The target was CD-NTase-associated protein 12/Pycsar effector protein TIR domain-containing protein, from Bacillota.

Target sequence: MAELTGNRKSGNFRSKPTQTQEYERDANIFIVHGHDTLARIELKDYLQNTLGFPAPVILAELPDCGRTIIEKFEEQADQADIVFVLLTPDDFNHENQARARQNVIFELGYFIGKMGRKSGRVILLSKGNLDIPSDLSGILRIDIGQGIRTAGEDIRKAVKKALEAI

Starting minibinder sequence: MSAEEEQRENVINWLVFYLFTGGVKAYEAYKRSKEALKFLVEKGKSASDDELKNEIFEFLKEYIGEERAEKAAEKVLKLLKDLLALQ

Predicted structure:
Amino acid sequence: MAELTGNRKSGNFRSKPTQTQEYERDANIFIVHGHDTLARIELKDYLQNTLGFPAPVILAELPDCGRTIIEKFEEQADQADIVFVLLTPDDFNHENQARARQNVIFELGYFIGKMGRKSGRVILLSKGNLDIPSDLSGILRIDIGQGIRTAGEDIRKAVKKALEAI
Amino acid sequence: MSAEEEQRENVINWLVFYLFTGGVKAYEAYKRSKEALKFLVEKGKSASDDELKNEIFEFLKEYIGEERAEKAAEKVLKLLKDLLALQ
């Protein structure tokens, strides 16, 4: 958590929340995504511009560093408070081209293990018919087949619950 | 990378996924998944589908529980058979 901001805990006086600050509680939100650029853009916009969070970290926007990607991923995963995983068919629904879809599944598994299935901090956003494990009990899943905005209230409730679990 | 190598990594990645969800850390999950795949490929030279499925089930059950391991073993078996067909 960014309590470590530029600081020093011992001499740095930050403003303390004294007001309604559900959206000012600093939460590092990560987005794991495949090839559905529209869903990613809509989700980032909703979280940032409607719900008021700092810009979510988009893992696919990181430079392709080859063998250091996993180290950067793990380093950033330590900072994540909430992760949204976009499970969309545009990635691999017609061919078993498992590379990009496998990367989304790999990262999902990592966050499940790190945060816990029942923490509420891992939130699945799915659309279409995907070959994913059916036994993900305890993980919140929201259908975004009608778009991010249509699922907005469910997303807002999921974030509120996740913040309470941090 | 060859088709066989790609499918081998695909099977390993799904095993790693399941171990991750069971709380196994990255290094250990990868190590155990690679060892499990070596065993499964060797056994696949003579074992029936049911025998292979049971071996996958027993491996996963310790990490993700019996109920989840049943469905996971079905998925991994299909992937393993695709790999065996490339050998």

All structures and changes in binding described here were computed, not measured.

## Phe17Leu

Phe17Leu, in the binder's first helix, lowered predicted affinity relative to the starting design. The phenylalanine ring had rested against Ile105, Leu108 and Gly109 on a target helix and Pro133 on a target loop. With leucine, the binder could not be placed reliably on the target. Leucine is also hydrophobic, but it may have been too small to span this surface. The starting design remained the running best.

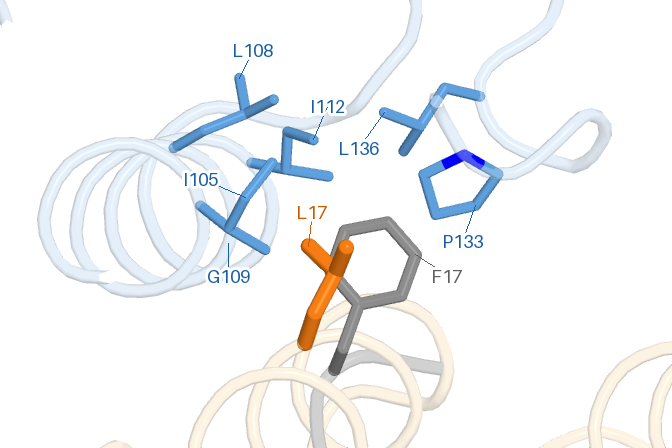
Phe17Leu, with the old side chain in gray, the new one in orange and target residues, including Ile105, Leu108, Gly109 and Pro133, in blue. Each close-up shows one of several predicted models, with close polar atoms joined by dashes; a bond that most other predictions lack is treated as absent in the text.

## Lys71Tyr

The Lys71Tyr variant, altered in helix 4, was predicted to bind worse. Lysine had only grazed the target's Ser134, yet tyrosine left the arrangement of the complex uncertain. So faint a contact does not explain the loss, although a rigid ring may have been harder to accommodate than a flexible chain.

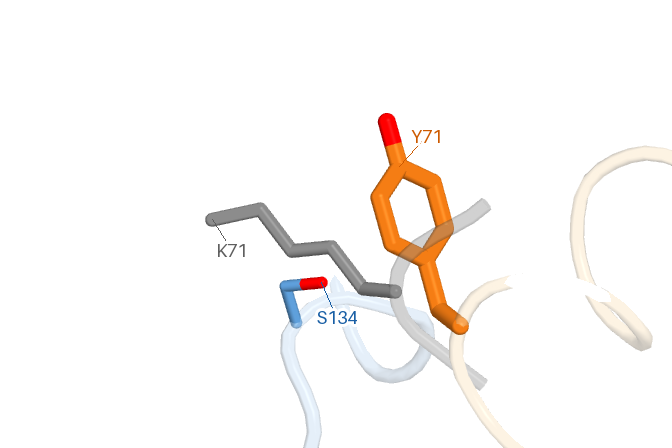
Lys71Tyr beside the target's Ser134.

## Lys75Glu

With Lys75Glu, also in helix 4, the modelled interaction got much stronger. Lysine had formed a salt bridge with the target's Asp131. Glutamate gave that up and settled against Ser134, hydrogen bonding to both its side chain and its backbone. Meanwhile, binder Trp14 shifted from the target's Ile105 to Asp131 and Ile132, and binder Asn13 met the target's Gln102.

Charge alone would argue for lysine beside this acidic loop. But a carboxylate is a good acceptor for hydroxyl and backbone amide groups, and those bonds may have seated the binder better than the salt bridge did. This variant became the running best.

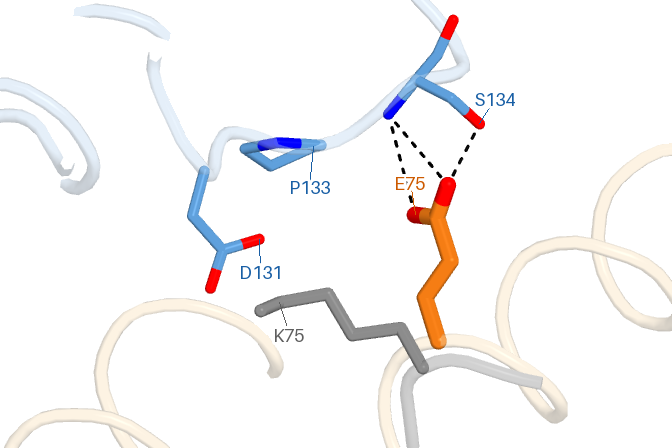
Lys75Glu with target residues Asp131, Pro133 and Ser134.

## Arg68Asn

Adding Arg68Asn in helix 4 greatly reduced predicted binding. Arginine had made a salt bridge with the target's Asp135, while also lying near the positive charge of its Arg117. The short, neutral asparagine gave no dependable model of the complex. In this design, the salt bridge was apparently worth more than any relief from repulsion.

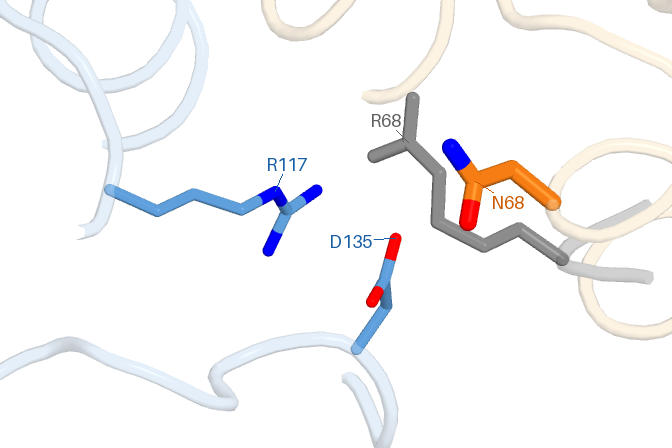
Arg68Asn with the target's Arg117 and Asp135.

## Phe20Ile

Phe20Ile, in helix 1, was predicted to destabilize the complex substantially. Isoleucine touched the same target residues as phenylalanine: Phe106, Gly109 and Tyr110. Among the changes elsewhere, binder Glu75 lost its hydrogen bond to the target's Ser134 backbone, and binder Trp14 slipped from Asp131 and Ile132 back to Ile105. Isoleucine branches close to the backbone, and that bulk may have nudged the binder out of the position it had gained with Glu75.

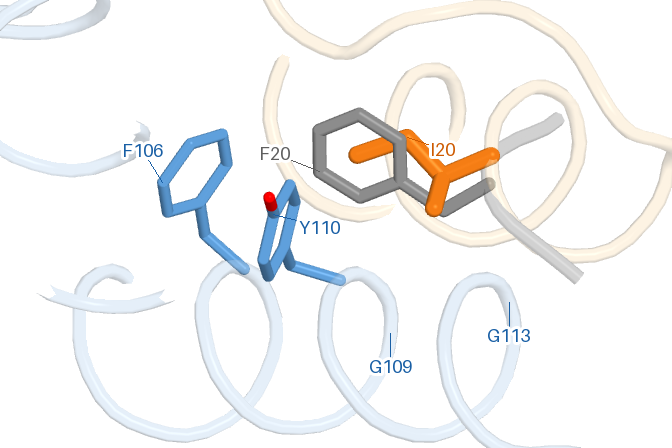
Phe20Ile with target residues Phe106, Gly109, Tyr110 and Gly113.

## Tyr27Glu

In helix 2, Tyr27Glu made the modelled interaction weaker. Tyrosine had leaned on the target's Arg67. Glutamate formed no salt bridge with that arginine and merely brushed Ile70, while binder Tyr30 lost contact with the target's Cys65. A ring probably suited this surface better than a small charged group, despite the opposite charge nearby.

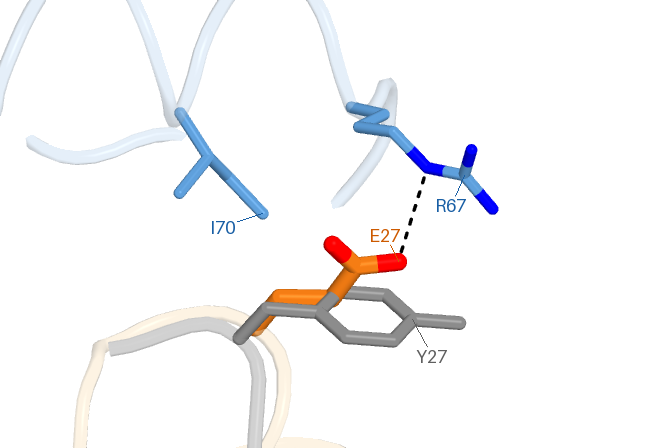
Tyr27Glu alongside the target's Arg67 and Ile70.

## Phe20Met

Phe20Met, back in helix 1, gave much higher predicted affinity. Methionine kept the contacts with the target's Phe106, Gly109 and Tyr110, and new ones appeared elsewhere. Binder Tyr18 reached target Pro133, binder Tyr27 reached target Ile70, and binder Lys78 formed a salt bridge with target Glu95.

Phenylalanine, isoleucine and methionine all touched the same residues, so shape is the likely difference. A flexible, unbranched chain may have adapted to the target helix and let neighboring residues close in. Met20 joined Glu75 in the running best.

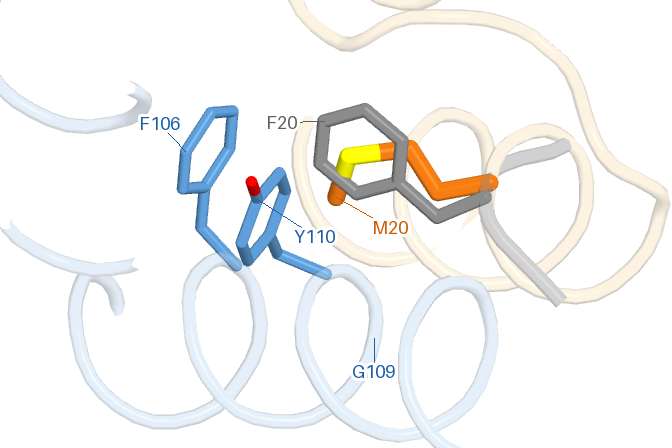
Phe20Met with the target's Phe106, Gly109 and Tyr110.

## Thr21Phe

The variant carrying Thr21Phe, one position along helix 1, was predicted to bind far worse. Threonine had sat against the target's Ile112, and with phenylalanine no trustworthy binding arrangement emerged. Gly109 and Gly113 let a partner come very close to this part of the target helix, which may have left no room for a large ring.

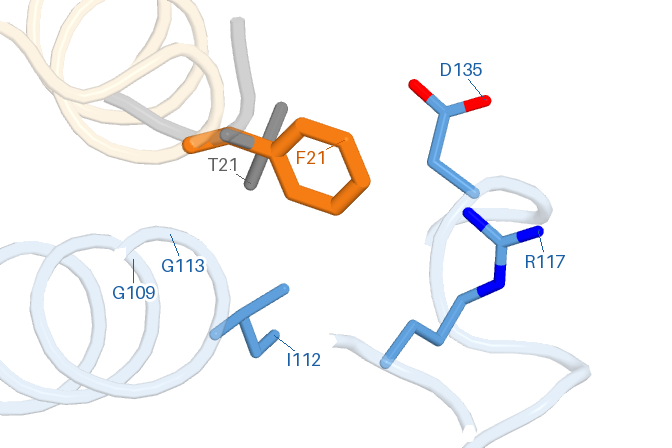
Thr21Phe with target residues Gly109, Ile112, Gly113, Arg117 and Asp135.

## Val16Ala

Predicted binding improved with Val16Ala in helix 1. Alanine still touched the target's Phe106, as valine had, and binder Ala26 now met both Phe106 and Tyr110. There were apparent costs: the binder's Tyr30 and Lys78 lost their respective contacts with target Cys65 and Glu95, and its Glu9 came near the like-charged target Asp64.

The smaller side chain may have let helix 2 draw closer around Phe106, and alanine also favors a helix more than valine does. Ala16 was carried forward with Met20 and Glu75.

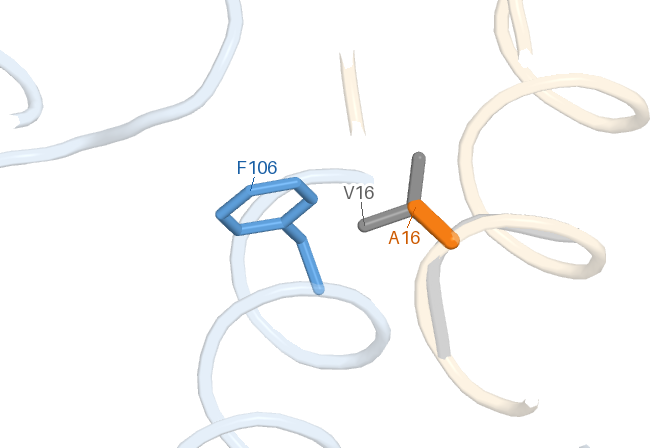
Val16Ala next to the target's Phe106.

## Asp82Glu

Asp82Glu, in helix 4, left predicted binding essentially unchanged. Both acidic side chains lay against His94 in a target loop, as might be expected of so conservative a swap. The salt bridge between binder Lys78 and target Glu95 returned without a clear benefit, suggesting that it mattered little. The mutation was not kept.

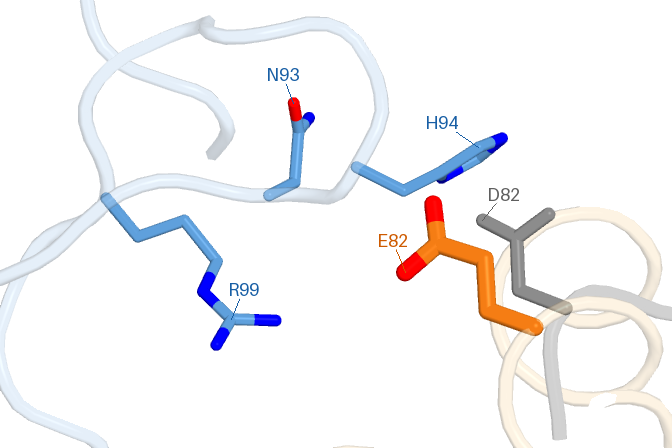
Asp82Glu with target residues Asn93, His94 and Arg99.

## Asn13Arg

Predicted affinity stayed about level with Asn13Arg in helix 1. Arginine retained asparagine's contact with the target's Gln102 and extended to Phe106. The binder's Tyr27 and Tyr30 picked up target Gly66 and Cys65, respectively, and its Glu9 was no longer close to target Asp64. The cost of ordering a long, flexible side chain may have offset these gains, and Asn13 stayed.

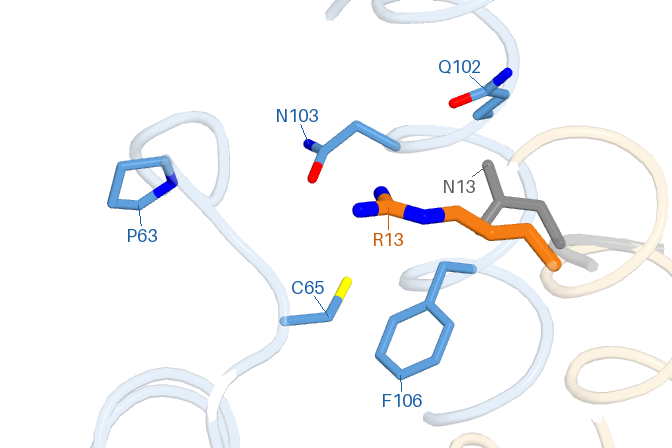
Asn13Arg among the target's Pro63, Cys65, Gln102, Asn103 and Phe106.

## Asn10Asp

Asn10Asp, a turn earlier in helix 1, was predicted neither to stabilize nor to destabilize the complex appreciably. Asparagine had made only glancing contact with the target's Arg99 and Gln102. Aspartate formed a salt bridge with the former and a hydrogen bond with the latter. Charged groups must shed water to pair up, which may have cancelled the benefit. The running best kept asparagine.

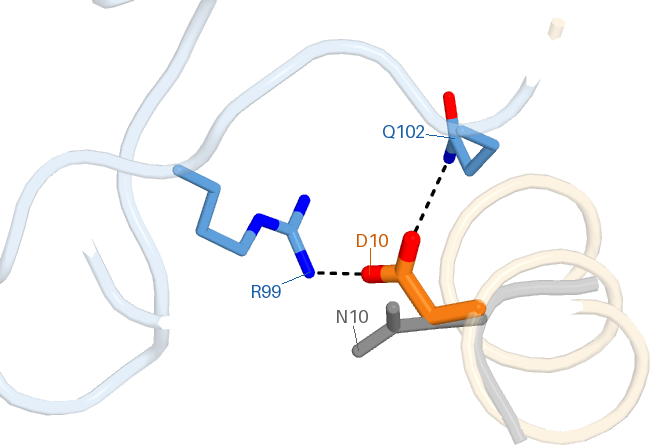
Asn10Asp with the target's Arg99 and Gln102.

## Glu6Asn

Near the start of helix 1, Glu6Asn left the modelled interaction about as strong as before. Glutamate had been close to another negative charge, the target's Asp91. Asparagine removed that pairing and hydrogen bonded to target Gln102 through both backbone and side chain. These seemingly favorable changes do not explain the flat result, and the mutation was not retained.

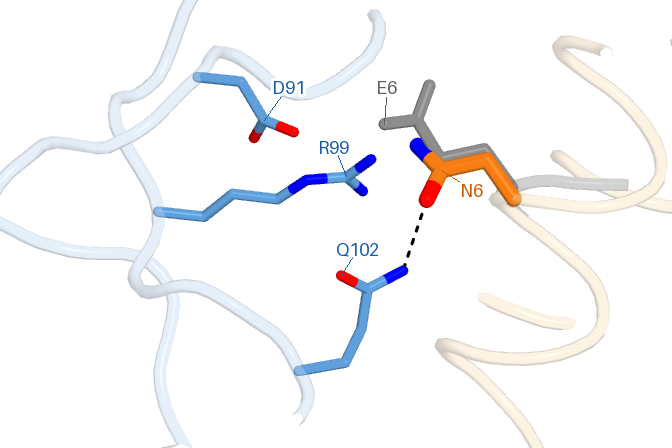
Glu6Asn with target residues Asp91, Arg99 and Gln102.

## Tyr27His

The Tyr27His variant, changed in helix 2, was predicted to bind about as well as the running best. Tyrosine had contacted the target's Arg67 and Ile70, whereas histidine kept only Ile70. Contact with Arg67 thus seemed dispensable here. Together with the earlier glutamate result, this hinted that the position prefers a largely neutral ring. Tyr27 remained.

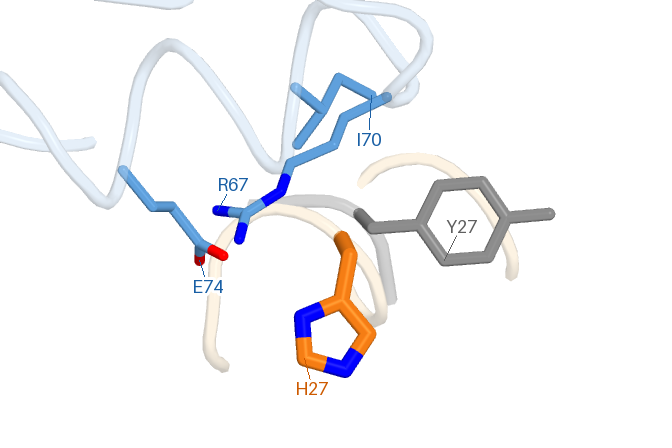
Tyr27His with the target's Arg67, Ile70 and Glu74.

## Arg68Asn with Ala16 and Met20

Arg68Asn, now made in a binder carrying Ala16 and Met20, had little effect on predicted affinity. The salt bridge from helix 4 to the target's Asp135 gave way to a marginal contact, and binder Tyr18 also lost touch with Asp135. In exchange, the like-charge pairing with target Arg117 disappeared.

The same mutation had sharply reduced predicted binding earlier. Better packing around helix 1 may since have made the complex less dependent on this salt bridge, a reminder that a mutation's effect depends on the surrounding sequence. The running best retained Arg68.

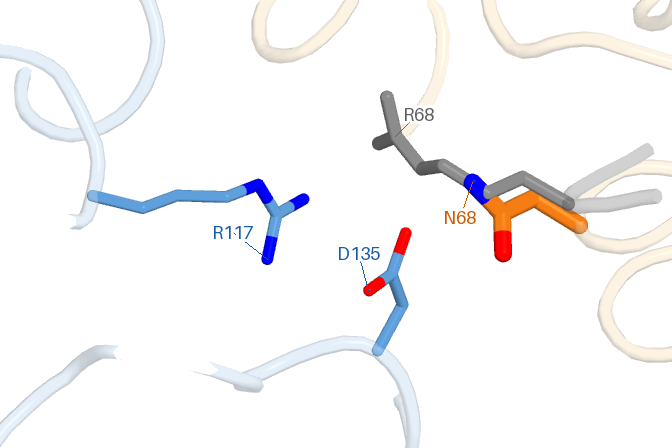
Arg68Asn beside target residues Arg117 and Asp135.

## Leu86Tyr

With Leu86Tyr, at the end of helix 4, predicted binding was much the same. Tyrosine preserved leucine's packing against the target's His94 and added a hydrogen bond to it. Binder Tyr30 also regained target Cys65, and binder Glu9 no longer neighbored target Asp64. A hydrogen bond so near the chain's end may have offered little over bonding to water. Leucine stayed.

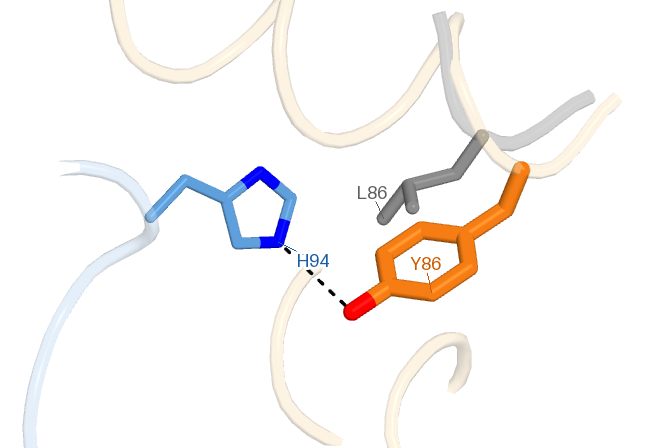
Leu86Tyr next to the target's His94.

## Asn13Phe

Asn13Phe, in helix 1, made no clear difference to predicted affinity. The ring covered the target's Cys65 and Phe106 as well as Gln102, and helix 2 gained the same contacts as with Arg13. The binder's Glu6 and Glu9 escaped their like-charge pairings, but its Gln7 lost a hydrogen bond to target Arg99. With amide, charged and aromatic side chains faring alike, position 13 appeared permissive, and asparagine was retained.

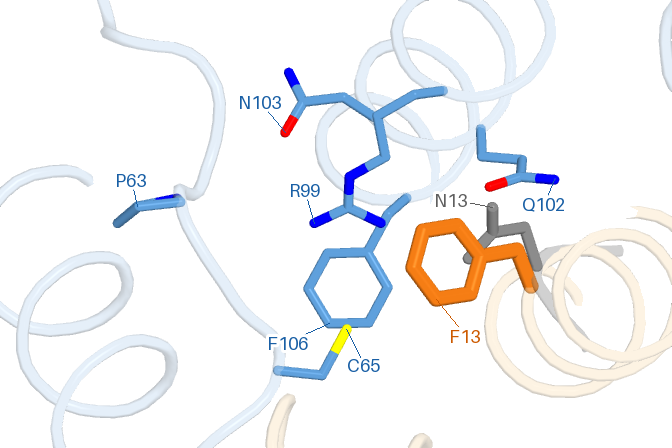
Asn13Phe with target residues including Cys65, Arg99, Gln102 and Phe106.

## Trp14Tyr

The modelled interaction held roughly steady with Trp14Tyr in helix 1. Tryptophan had lain across the target's Asp131, Ile132 and Pro133. Tyrosine nestled against Ile105, Ile132 and Pro133, and hydrogen bonded to the Asp131 side chain and the backbone of Asp131 and Ile132. Binder Glu75 gained contact with target Pro133, while binder Asn13 lost target Gln102. The polar bonds may have made up for a smaller ring, but the variant did not replace the running best.

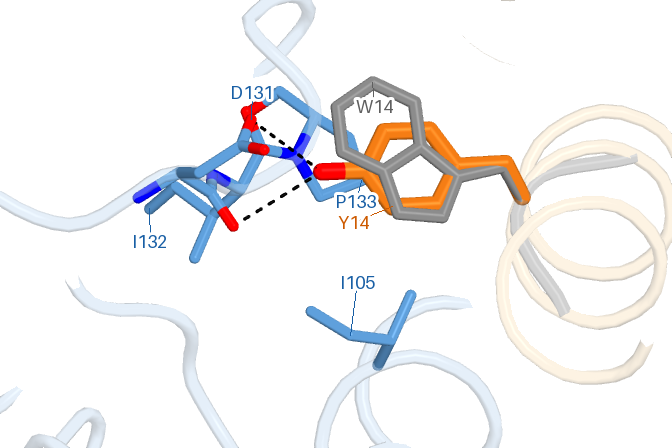
Trp14Tyr with the target's Ile105, Asp131, Ile132 and Pro133.

## The overall best

The best design combined Val16Ala, Phe20Met and Lys75Glu. It was predicted to bind far better than the start, and its interface was modelled with confidence.

Final sequence: MSAEEEQRENVINWLAFYLMTGGVKAYEAYKRSKEALKFLVEKGKSASDDELKNEIFEFLKEYIGEERAEKAAEEVLKLLKDLLALQ

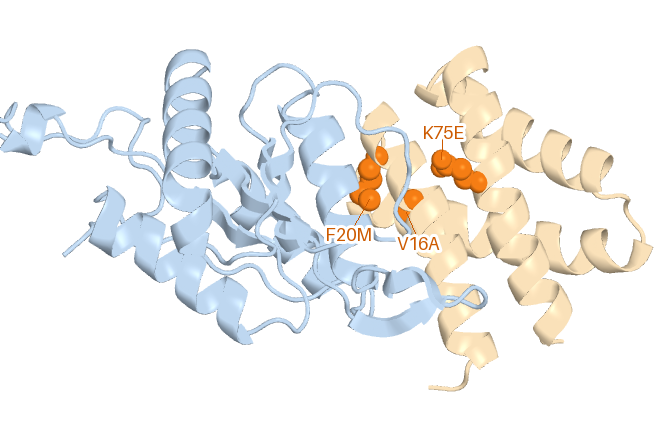
The whole final complex, with the target in pale blue, the binder in pale orange and the side chains that differ from the start as orange spheres.

## What this target wants from a binder

The predictions favored a close hydrophobic fit between binder helix 1 and the target helix spanning Ile105 to Ile112. Among the binder side chains compared, that meant a small alanine at 16, an aromatic phenylalanine at 17, a flexible methionine at 20 and a compact threonine at 21. Tryptophan or tyrosine served at 14, and tyrosine or histidine at 27.

At the target loop from Asp131 to Asp135, the predictions favored a hydrogen bond acceptor, binder Glu75, facing Ser134. Binder Arg68, paired with Asp135, mattered greatly in one background and little in another. Changes at binder positions 6, 10, 13, 82 and 86 brought no clear predicted gain, even when they added contacts.

The binder changes to avoid, by these predictions, were a smaller aliphatic residue at 17, branching near the backbone at 20, bulky rings at 21 or 71, and an acid at 27.